# Reading a nanobody interface with an HPt domain-containing protein

Our target was an HPt domain-containing protein: MSKEETKIDVLLTTLWDRNLPLLRERLDTLDRAAAAAASGGHLPETLRSDALGIAHKLSGSLGMFGRHRGTEIAREMEAILRDMAPTDLPRLAVLAAELRSAVFPEG

The starting nanobody was: EVQLVESGGGLVQPGGSLRLSCAASGFDFEYYAMSWVRQAPGKGLEWVATIVLDGSDSDYVDSVQGRFTISRDNAKKSLYLQMNSLRAEDTAVYYCARLKFNISTRRVDMDKRGQGTLVTVSS

Modelled complex:
């Protein structure tokens, strides 16, 4: 690897590492929204709005990291959180679990 | 269709300046780190500068540090390179590149590149 290629790898590795706690926090928020929605519970509007924004941002950003399945999952979650069709809400929990696995396939 | 279109190249004297632009379409530009890379005549591809998604951080090859500035406008889906104090060794075709980062290997790949714009620095 050239010295210059190493700098790019380091820059983007540093970006990933700095944002990892935020990424975990975002995934945790999606899990909370999914749990609130799943059992006929009330999904508070602030949590729905936050989760919708997170799903949107992940659907845009995961392509850069080669997580194409994660992009697809995030887009579906975004649509469900936007539309809030009652028959789709239980699916959010399955999607949130699959999203976490798609983002962190090594566990 | 993903497209990257560079412009702004030309002939300039040593010490001069040029501003390169790259218009992006067909993808969510604001979610990708972007680079400028260049290829001098008879040479391999050389990384020049990289900027992260939101523009908050950037880095440069040592030979251009302090002379070149990478920037982006996510609303206009555009990437820029301001080149000041140009030298003959900056003569190259300059390419705008979209980056893909493999989390597992910690390696960057350039997965899309434009057609390039020629910069000639000559007295």
């Amino acid at each position: 690897m050239s010295k210059e290629e190493t700098k790019i790898d380091v820059l983007l590795t540093t970006l990933w590492d700095r944002n990892l706690p935020l990424l975990r926090e975002r995934l945790d928020t999606l899990d909370r929204a999914a749990a609130a929605a799943a059992s006929g519970g009330h999904l508070p509007e602030t949590l729905r709005s936050d989760a919708l924004g997170i799903a949107h941002k992940l659907s845009g950003s995961l392509g850069m990291f080669g997580r194409h399945r994660g992009t697809e999952i995030a887009r579906e979650m975004e649509a469900i959180l936007r539309d809030m069709a009652p028959t789709d809400l239980p699916r959010l929990a399955v999607l949130a679990a699959e999203l976490r696995s798609a983002v962190f396939p090594e566990g | 269709e993903v497209q990257l279109v560079e412009s702004g190249g030309g002939l300039v004297q040593p010490g001069g300046s040029l501003r390169l632009s790259c218009a992006a379409s067909g993808f969510d530009f604001e979610y990708y780190a972007m680079s400028w890379v260049r290829q001098a005549p008879g040479k391999g591809l050389e990384w020049v500068a990289t900027i992260v998604l939101d523009g908050s951080d950037s880095d440069y090859v040592d030979s251009v540090q302090g002379r070149f500035t990478i920037s982006r406008d996510n609303a206009k889906k555009s990437l820029y390179l301001q080149m000041n104090s140009l030298r003959a060794e900056d003569t190259a075709v300059y390419y705008c590149a979209r980056l893909k980062f493999n989390i597992s290997t910690r390696r960057v790949d350039m997965d899309k590149r434009g057609q390039g714009t020629l910069v000639t620095v000559s007295s």

Nothing here was measured in the lab; every structure and every effect on binding is a model's prediction.

## Across the CDR loops

Let's begin with arginine in place of Asp28, valine in place of Leu53 and isoleucine in place of Val108, numbering sequentially along the nanobody. If these mutations were made, binding would probably be compromised. Neither this variant nor the starting design could be placed reliably on the target, so contacts offered no explanation. The start remained our template, meaning the best design so far, on which each new variant was built.

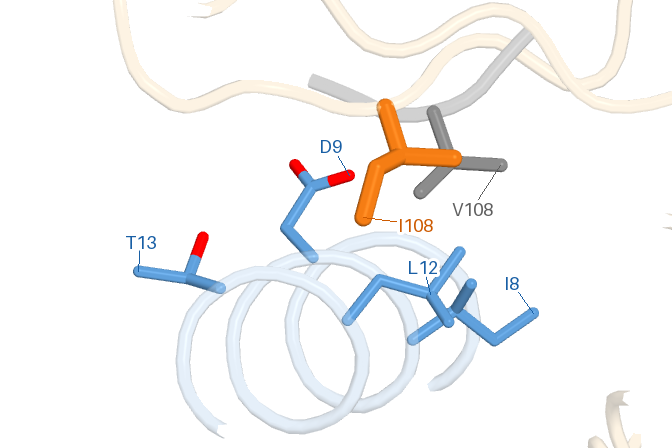
Isoleucine in place of Val108 near target Ile8, Asp9 and Leu12, with the old side chain gray, the new one orange and target residues blue. Only one of the repeated predictions is pictured each time, with dashes for its possible hydrogen bonds; the description keeps to bonds found in a majority of the models.

With glutamine in place of Tyr31, predicted affinity was lower than the template's. This CDR1 mutation exchanged an aromatic ring for a flexible amide, but without a dependable complex I can't tell you why that mattered.

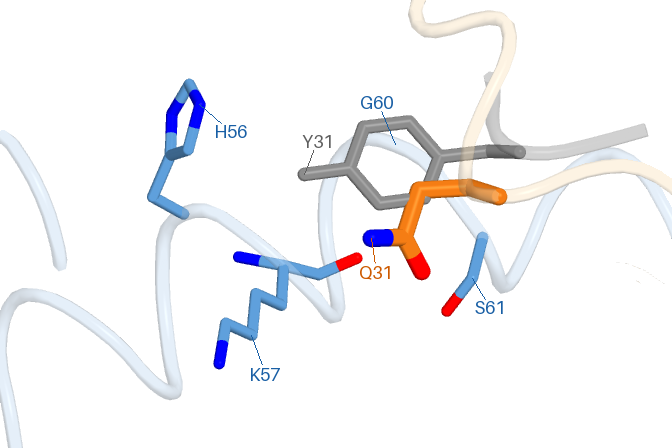
Glutamine in place of Tyr31, with target His56, Lys57, Gly60 and Ser61.

As a result of tyrosine in place of Asp57, glutamate in place of Ser104 and asparagine in place of Arg107, affinity was predicted to drop. Charges changed in both CDR2 and CDR3, and the binding geometry stayed uncertain, so no single mutation could be blamed.

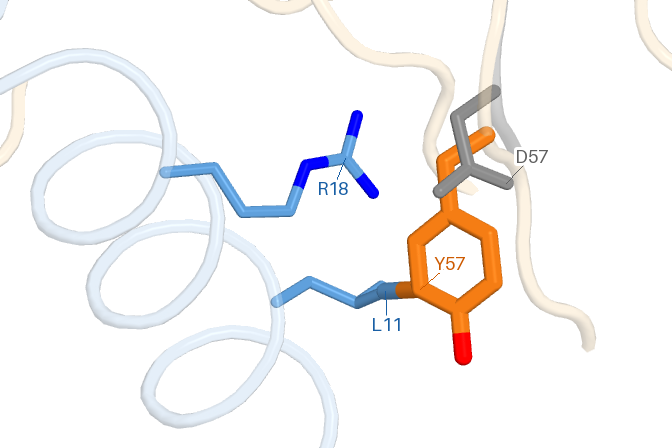
Tyrosine in place of Asp57, with target Leu11 and Arg18.

For modelled binding, combining arginine in place of Tyr31, arginine in place of Phe101 and tyrosine in place of Arg107 was harmful. Aromatic and positive side chains were redistributed across CDR1 and CDR3, again with no trustworthy contacts to interpret.

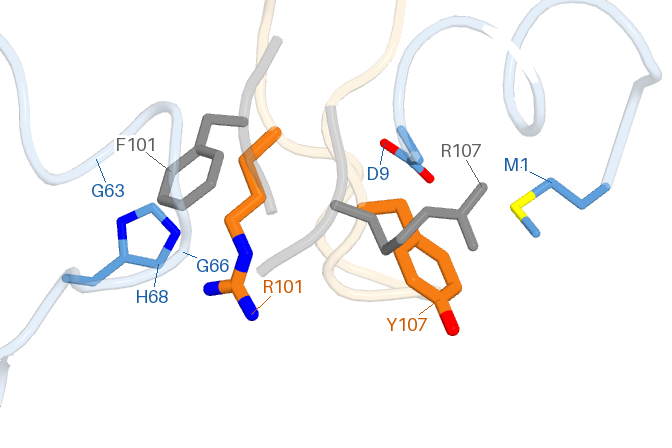
Arginine in place of Phe101 and tyrosine in place of Arg107 near target Asp9 and Gly66, with the old binder overlaid on the new pose.

In terms of predicted binding, isoleucine in place of Leu99 was an improvement over the template. Now we had a credible complex, in which this CDR3 residue grazed the target's Ile8, Leu12 and Met64. Such light contact hardly explained the gain. Isoleucine branches closer to the backbone than leucine, so perhaps it steadied the loop. This variant became the template.

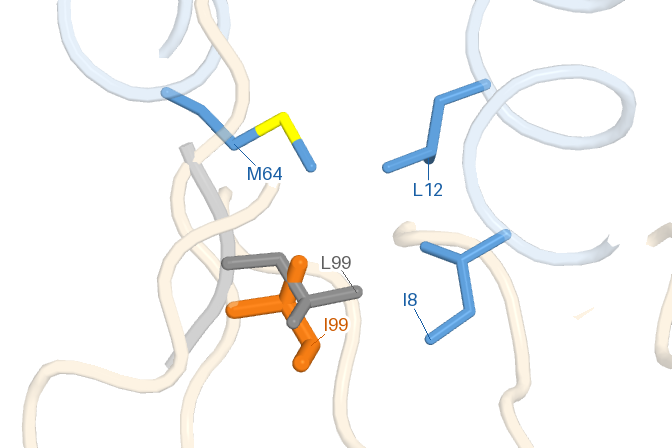
Isoleucine in place of Leu99, with target Ile8, Leu12 and Met64.

## The helix face around target Leu11 and Leu12

Glutamate in place of Val52 was computed to be strongly unfavorable. The CDR2 valine had rested against the target's Leu11 and Leu15, and after the mutation the binder had no clear placement. The likely lesson is that a carboxylate gives up water reluctantly, and leucines offer nothing in return.

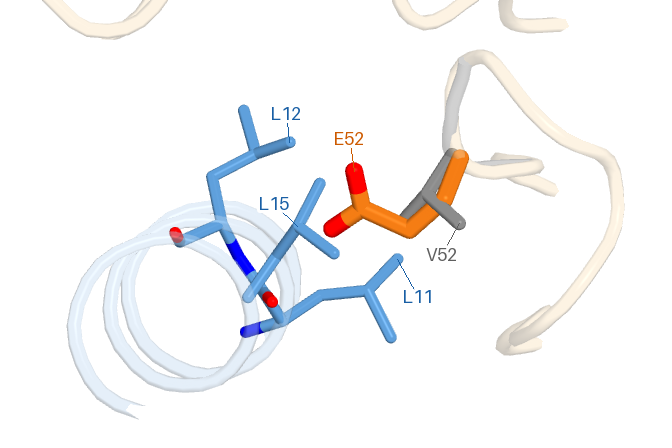
Glutamate in place of Val52, overlaid on the template's pose near target Leu11, Leu12 and Leu15.

If we put phenylalanine in place of Ala33, isoleucine in place of Asn102 and glutamine in place of Arg106, binding would probably be severely compromised. In CDR1, Ala33 had nestled against target Leu12 and Met64. In CDR3, Asn102 had only brushed target Phe65 and Gly66, while Arg106 had formed a salt bridge with target Asp9. The variant gave no reliable complex. Crowding at position 33 or the missing charge could have been responsible, but these weren't tested separately.

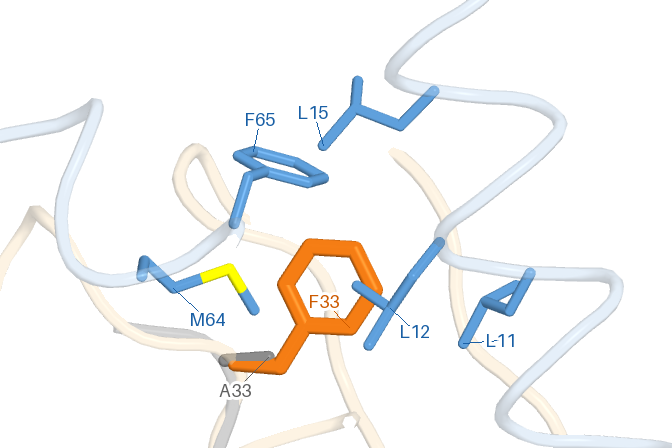
Phenylalanine in place of Ala33, overlaid on the template's pose near target Leu12, Met64 and Phe65.

With lysine in place of Thr50, predicted affinity was far lower. This CDR2 threonine had packed against target Leu11. A long, charged side chain presumably fitted that nonpolar spot poorly, and the model no longer settled on a pose.

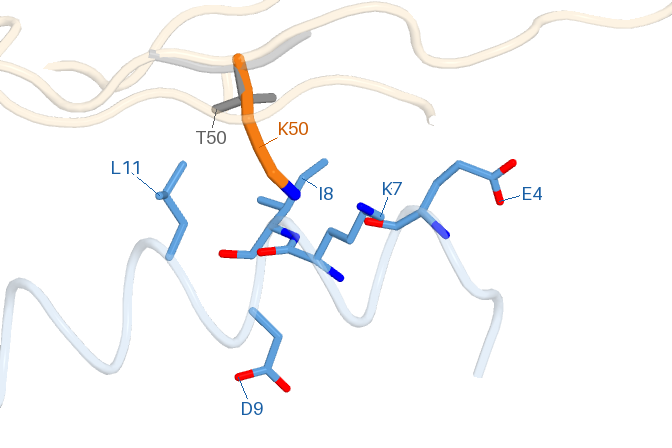
Lysine in place of Thr50, overlaid on the template's pose near target Lys7, Ile8 and Leu11.

## The surface around target Met64 and Phe65

As a result of methionine in place of Ile103, much of the predicted affinity was lost. The CDR3 isoleucine had lain against target Thr13, Trp16 and Phe65, with a backbone hydrogen bond to that phenylalanine. Methionine is hydrophobic too, yet it left the complex uncertain, which suggested that a compact, branched shape mattered here.

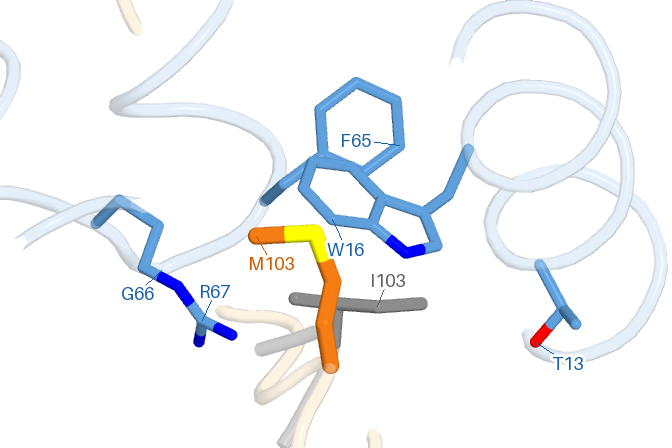
Methionine in place of Ile103, with target Thr13, Trp16 and Phe65.

For computed binding, the combination of histidine in place of Tyr31, arginine in place of Tyr32 and tyrosine in place of Phe101 was beneficial. His31 kept its predecessor's contact with target Gly60, added a hydrogen bond to that backbone and reached target Ser61. Position 32 skimmed target Met64 both before and after.

Tyr101 preserved the ring's packing on target Asp9, Leu12 and Phe65 and added a hydrogen bond to Asp9. Its backbone bond to target Gly66 survived, though the one to Met64 did not. Elsewhere, binder Thr50 met target Ile8, Ser56 hydrogen-bonded to target Arg18, and Asp59 met target Lys7. The new hydrogen bonds plausibly helped, but I can't divide the credit. All three mutations entered the template.

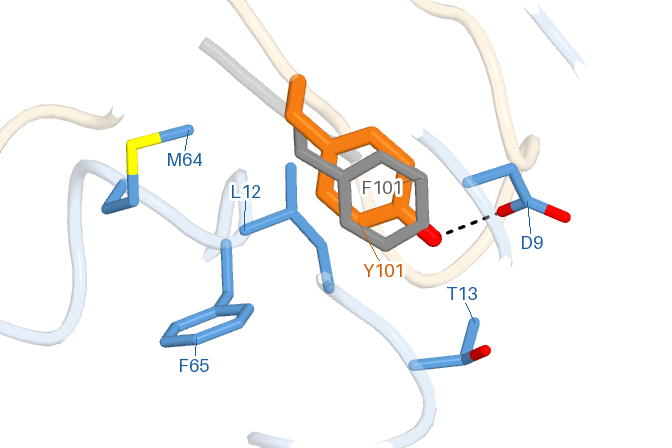
Tyrosine in place of Phe101, with target Asp9, Leu12 and Phe65.

## CDR2 and the region of target Leu15 and Arg18

In terms of predicted binding, tyrosine in place of Leu53 was a large step backward. The leucine had contacted target Leu15 and Met64, whereas the variant couldn't be positioned with confidence. A rigid ring with a polar tip may have been too bulky there.

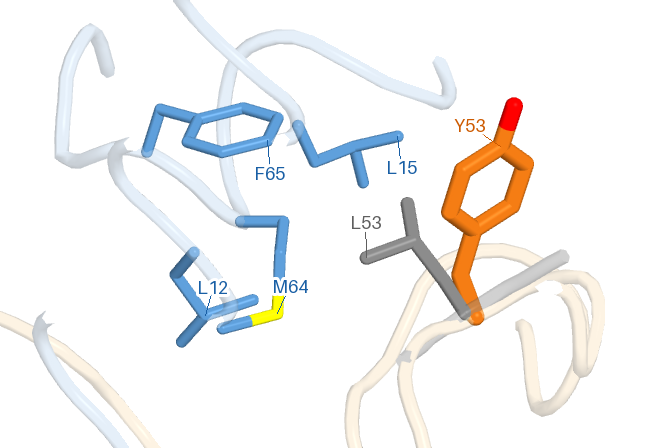
Tyrosine in place of Leu53, overlaid on the template's pose near target Leu15 and Met64.

Phenylalanine in place of His31, threonine in place of Val52 and glutamine in place of Arg106 were together predicted to be very unfavorable. No dependable complex remained, so consider what was given up. Phenylalanine lacked histidine's means of hydrogen-bonding to target Gly60, threonine brought a hydroxyl to where valine had touched target Leu11, and glutamine couldn't form a salt bridge with target Asp9. Any of these might have contributed.

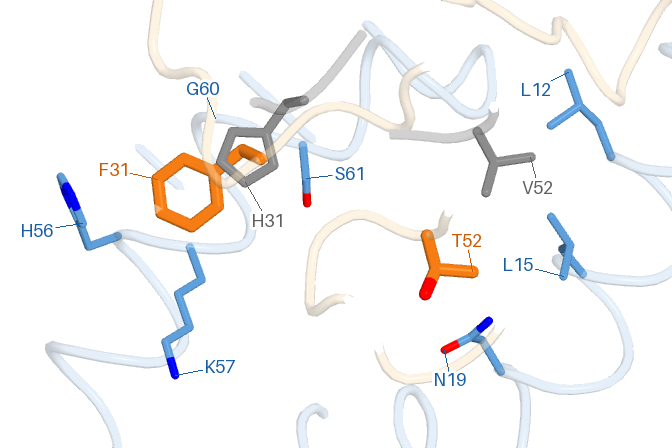
Phenylalanine in place of His31 and threonine in place of Val52, with target Leu12, Leu15, Gly60 and Ser61.

If leucine were put in place of Ser58, binding would probably suffer greatly. The serine had made only glancing contact with target Leu11, yet the variant lost its defined pose. The contacts didn't account for an effect that large.

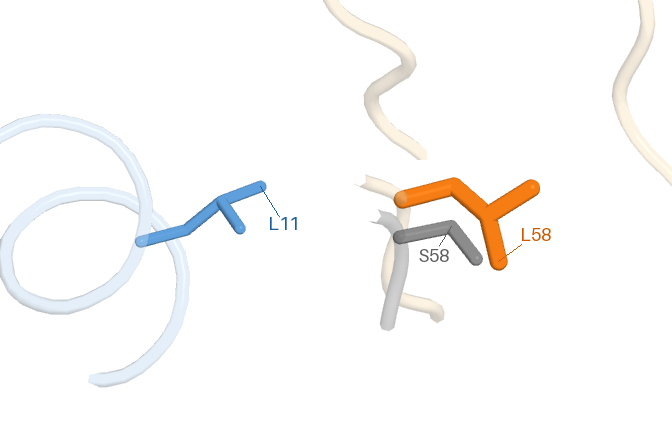
Leucine in place of Ser58, with target Leu11.

With arginine in place of Asp54, predicted affinity was far higher. Curiously, the aspartate had just grazed target Leu15 and Arg18, and the arginine made no consistent target contact at all. Instead, binder His31 gained a backbone hydrogen bond with target Met64, and Val52 gained packing on that same methionine. Meanwhile Leu53 lost its contact with target Met64, Ser56 its hydrogen bond to target Arg18, and Asp57 its packing on target Leu11. I'd infer an indirect effect, perhaps a reseating of CDR2. This variant became the template.

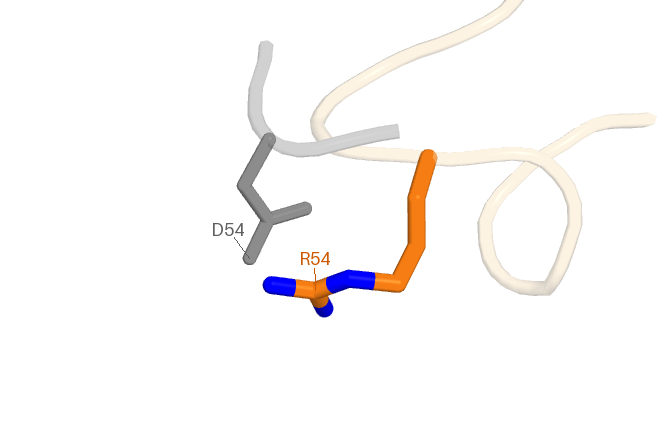
Arginine in place of Asp54, with the old binder overlaid on the new pose and no target residue close enough to draw.

As a result of leucine in place of Asp57, modelled affinity fell sharply. The aspartate had formed a salt bridge with target Arg18. Leucine couldn't supply that charge, which may be why no convincing pose emerged.

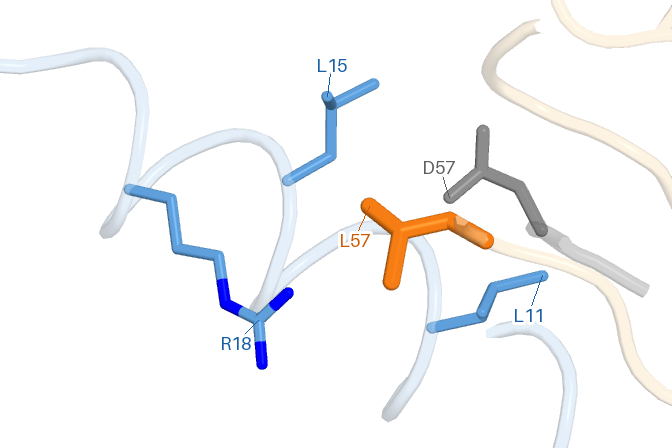
Leucine in place of Asp57, with target Leu11, Leu15 and Arg18.

For predicted binding, combining phenylalanine in place of Val52, isoleucine in place of Asp57 and glutamate in place of Ile103 was very harmful. Val52 had fitted against target Leu11, Leu12 and Met64, Asp57 had paired with target Arg18, and Ile103 had lain along target Thr13, Trp16, Phe65 and Arg67. The complex became uncertain, with excess bulk, a lost salt bridge and a buried charge all plausible causes.

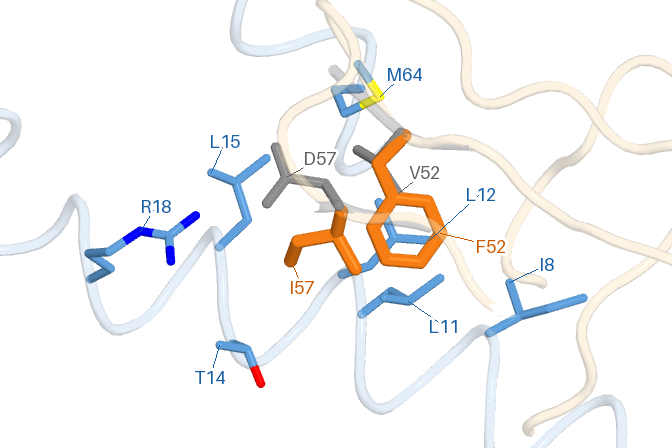
Phenylalanine in place of Val52 and isoleucine in place of Asp57, overlaid on the template's pose near target Leu11, Arg18 and Met64.

## The whole interface

The best design carried His31, Arg32, Arg54, Ile99 and Tyr101. It was predicted to bind far better than the start, through a confidently modelled interface.

Its sequence was: EVQLVESGGGLVQPGGSLRLSCAASGFDFEHRAMSWVRQAPGKGLEWVATIVLRGSDSDYVDSVQGRFTISRDNAKKSLYLQMNSLRAEDTAVYYCARIKYNISTRRVDMDKRGQGTLVTVSS

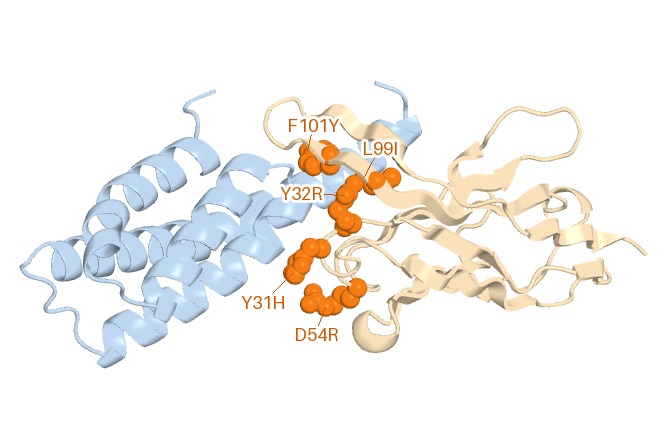
The final complex, with the target pale blue, the binder pale orange and side chains that differ from the start as orange spheres.

So what did this target want? The predictions favored modestly sized, largely nonpolar side chains against its Ile8, Leu11, Leu12, Leu15 and Met64, supplied by binder Thr50, Val52, Leu53 and Ile99. They also favored a branched Ile103 against target Trp16 and Phe65.

Around that core, the preferred design offered polar partners: Tyr101 and Arg106 for target Asp9, Asp57 for target Arg18, and Ser104 for target Arg67. Binder His31, Tyr101 and Ile103 made backbone hydrogen bonds to the target's stretch from Met64 to Gly66. The framework joined in, with Trp47 against target Glu4, Lys7 and Ile8, and Asp62 paired with that lysine, though neither was varied. Arginine was favored at binder position 54 despite lacking a steady contact.

The predictions argued against charge at binder positions 50 and 52, tyrosine at 53, leucine at 57 or 58, and methionine at 103. They favored keeping the hydrophobic center snug and matching the polar groups around it.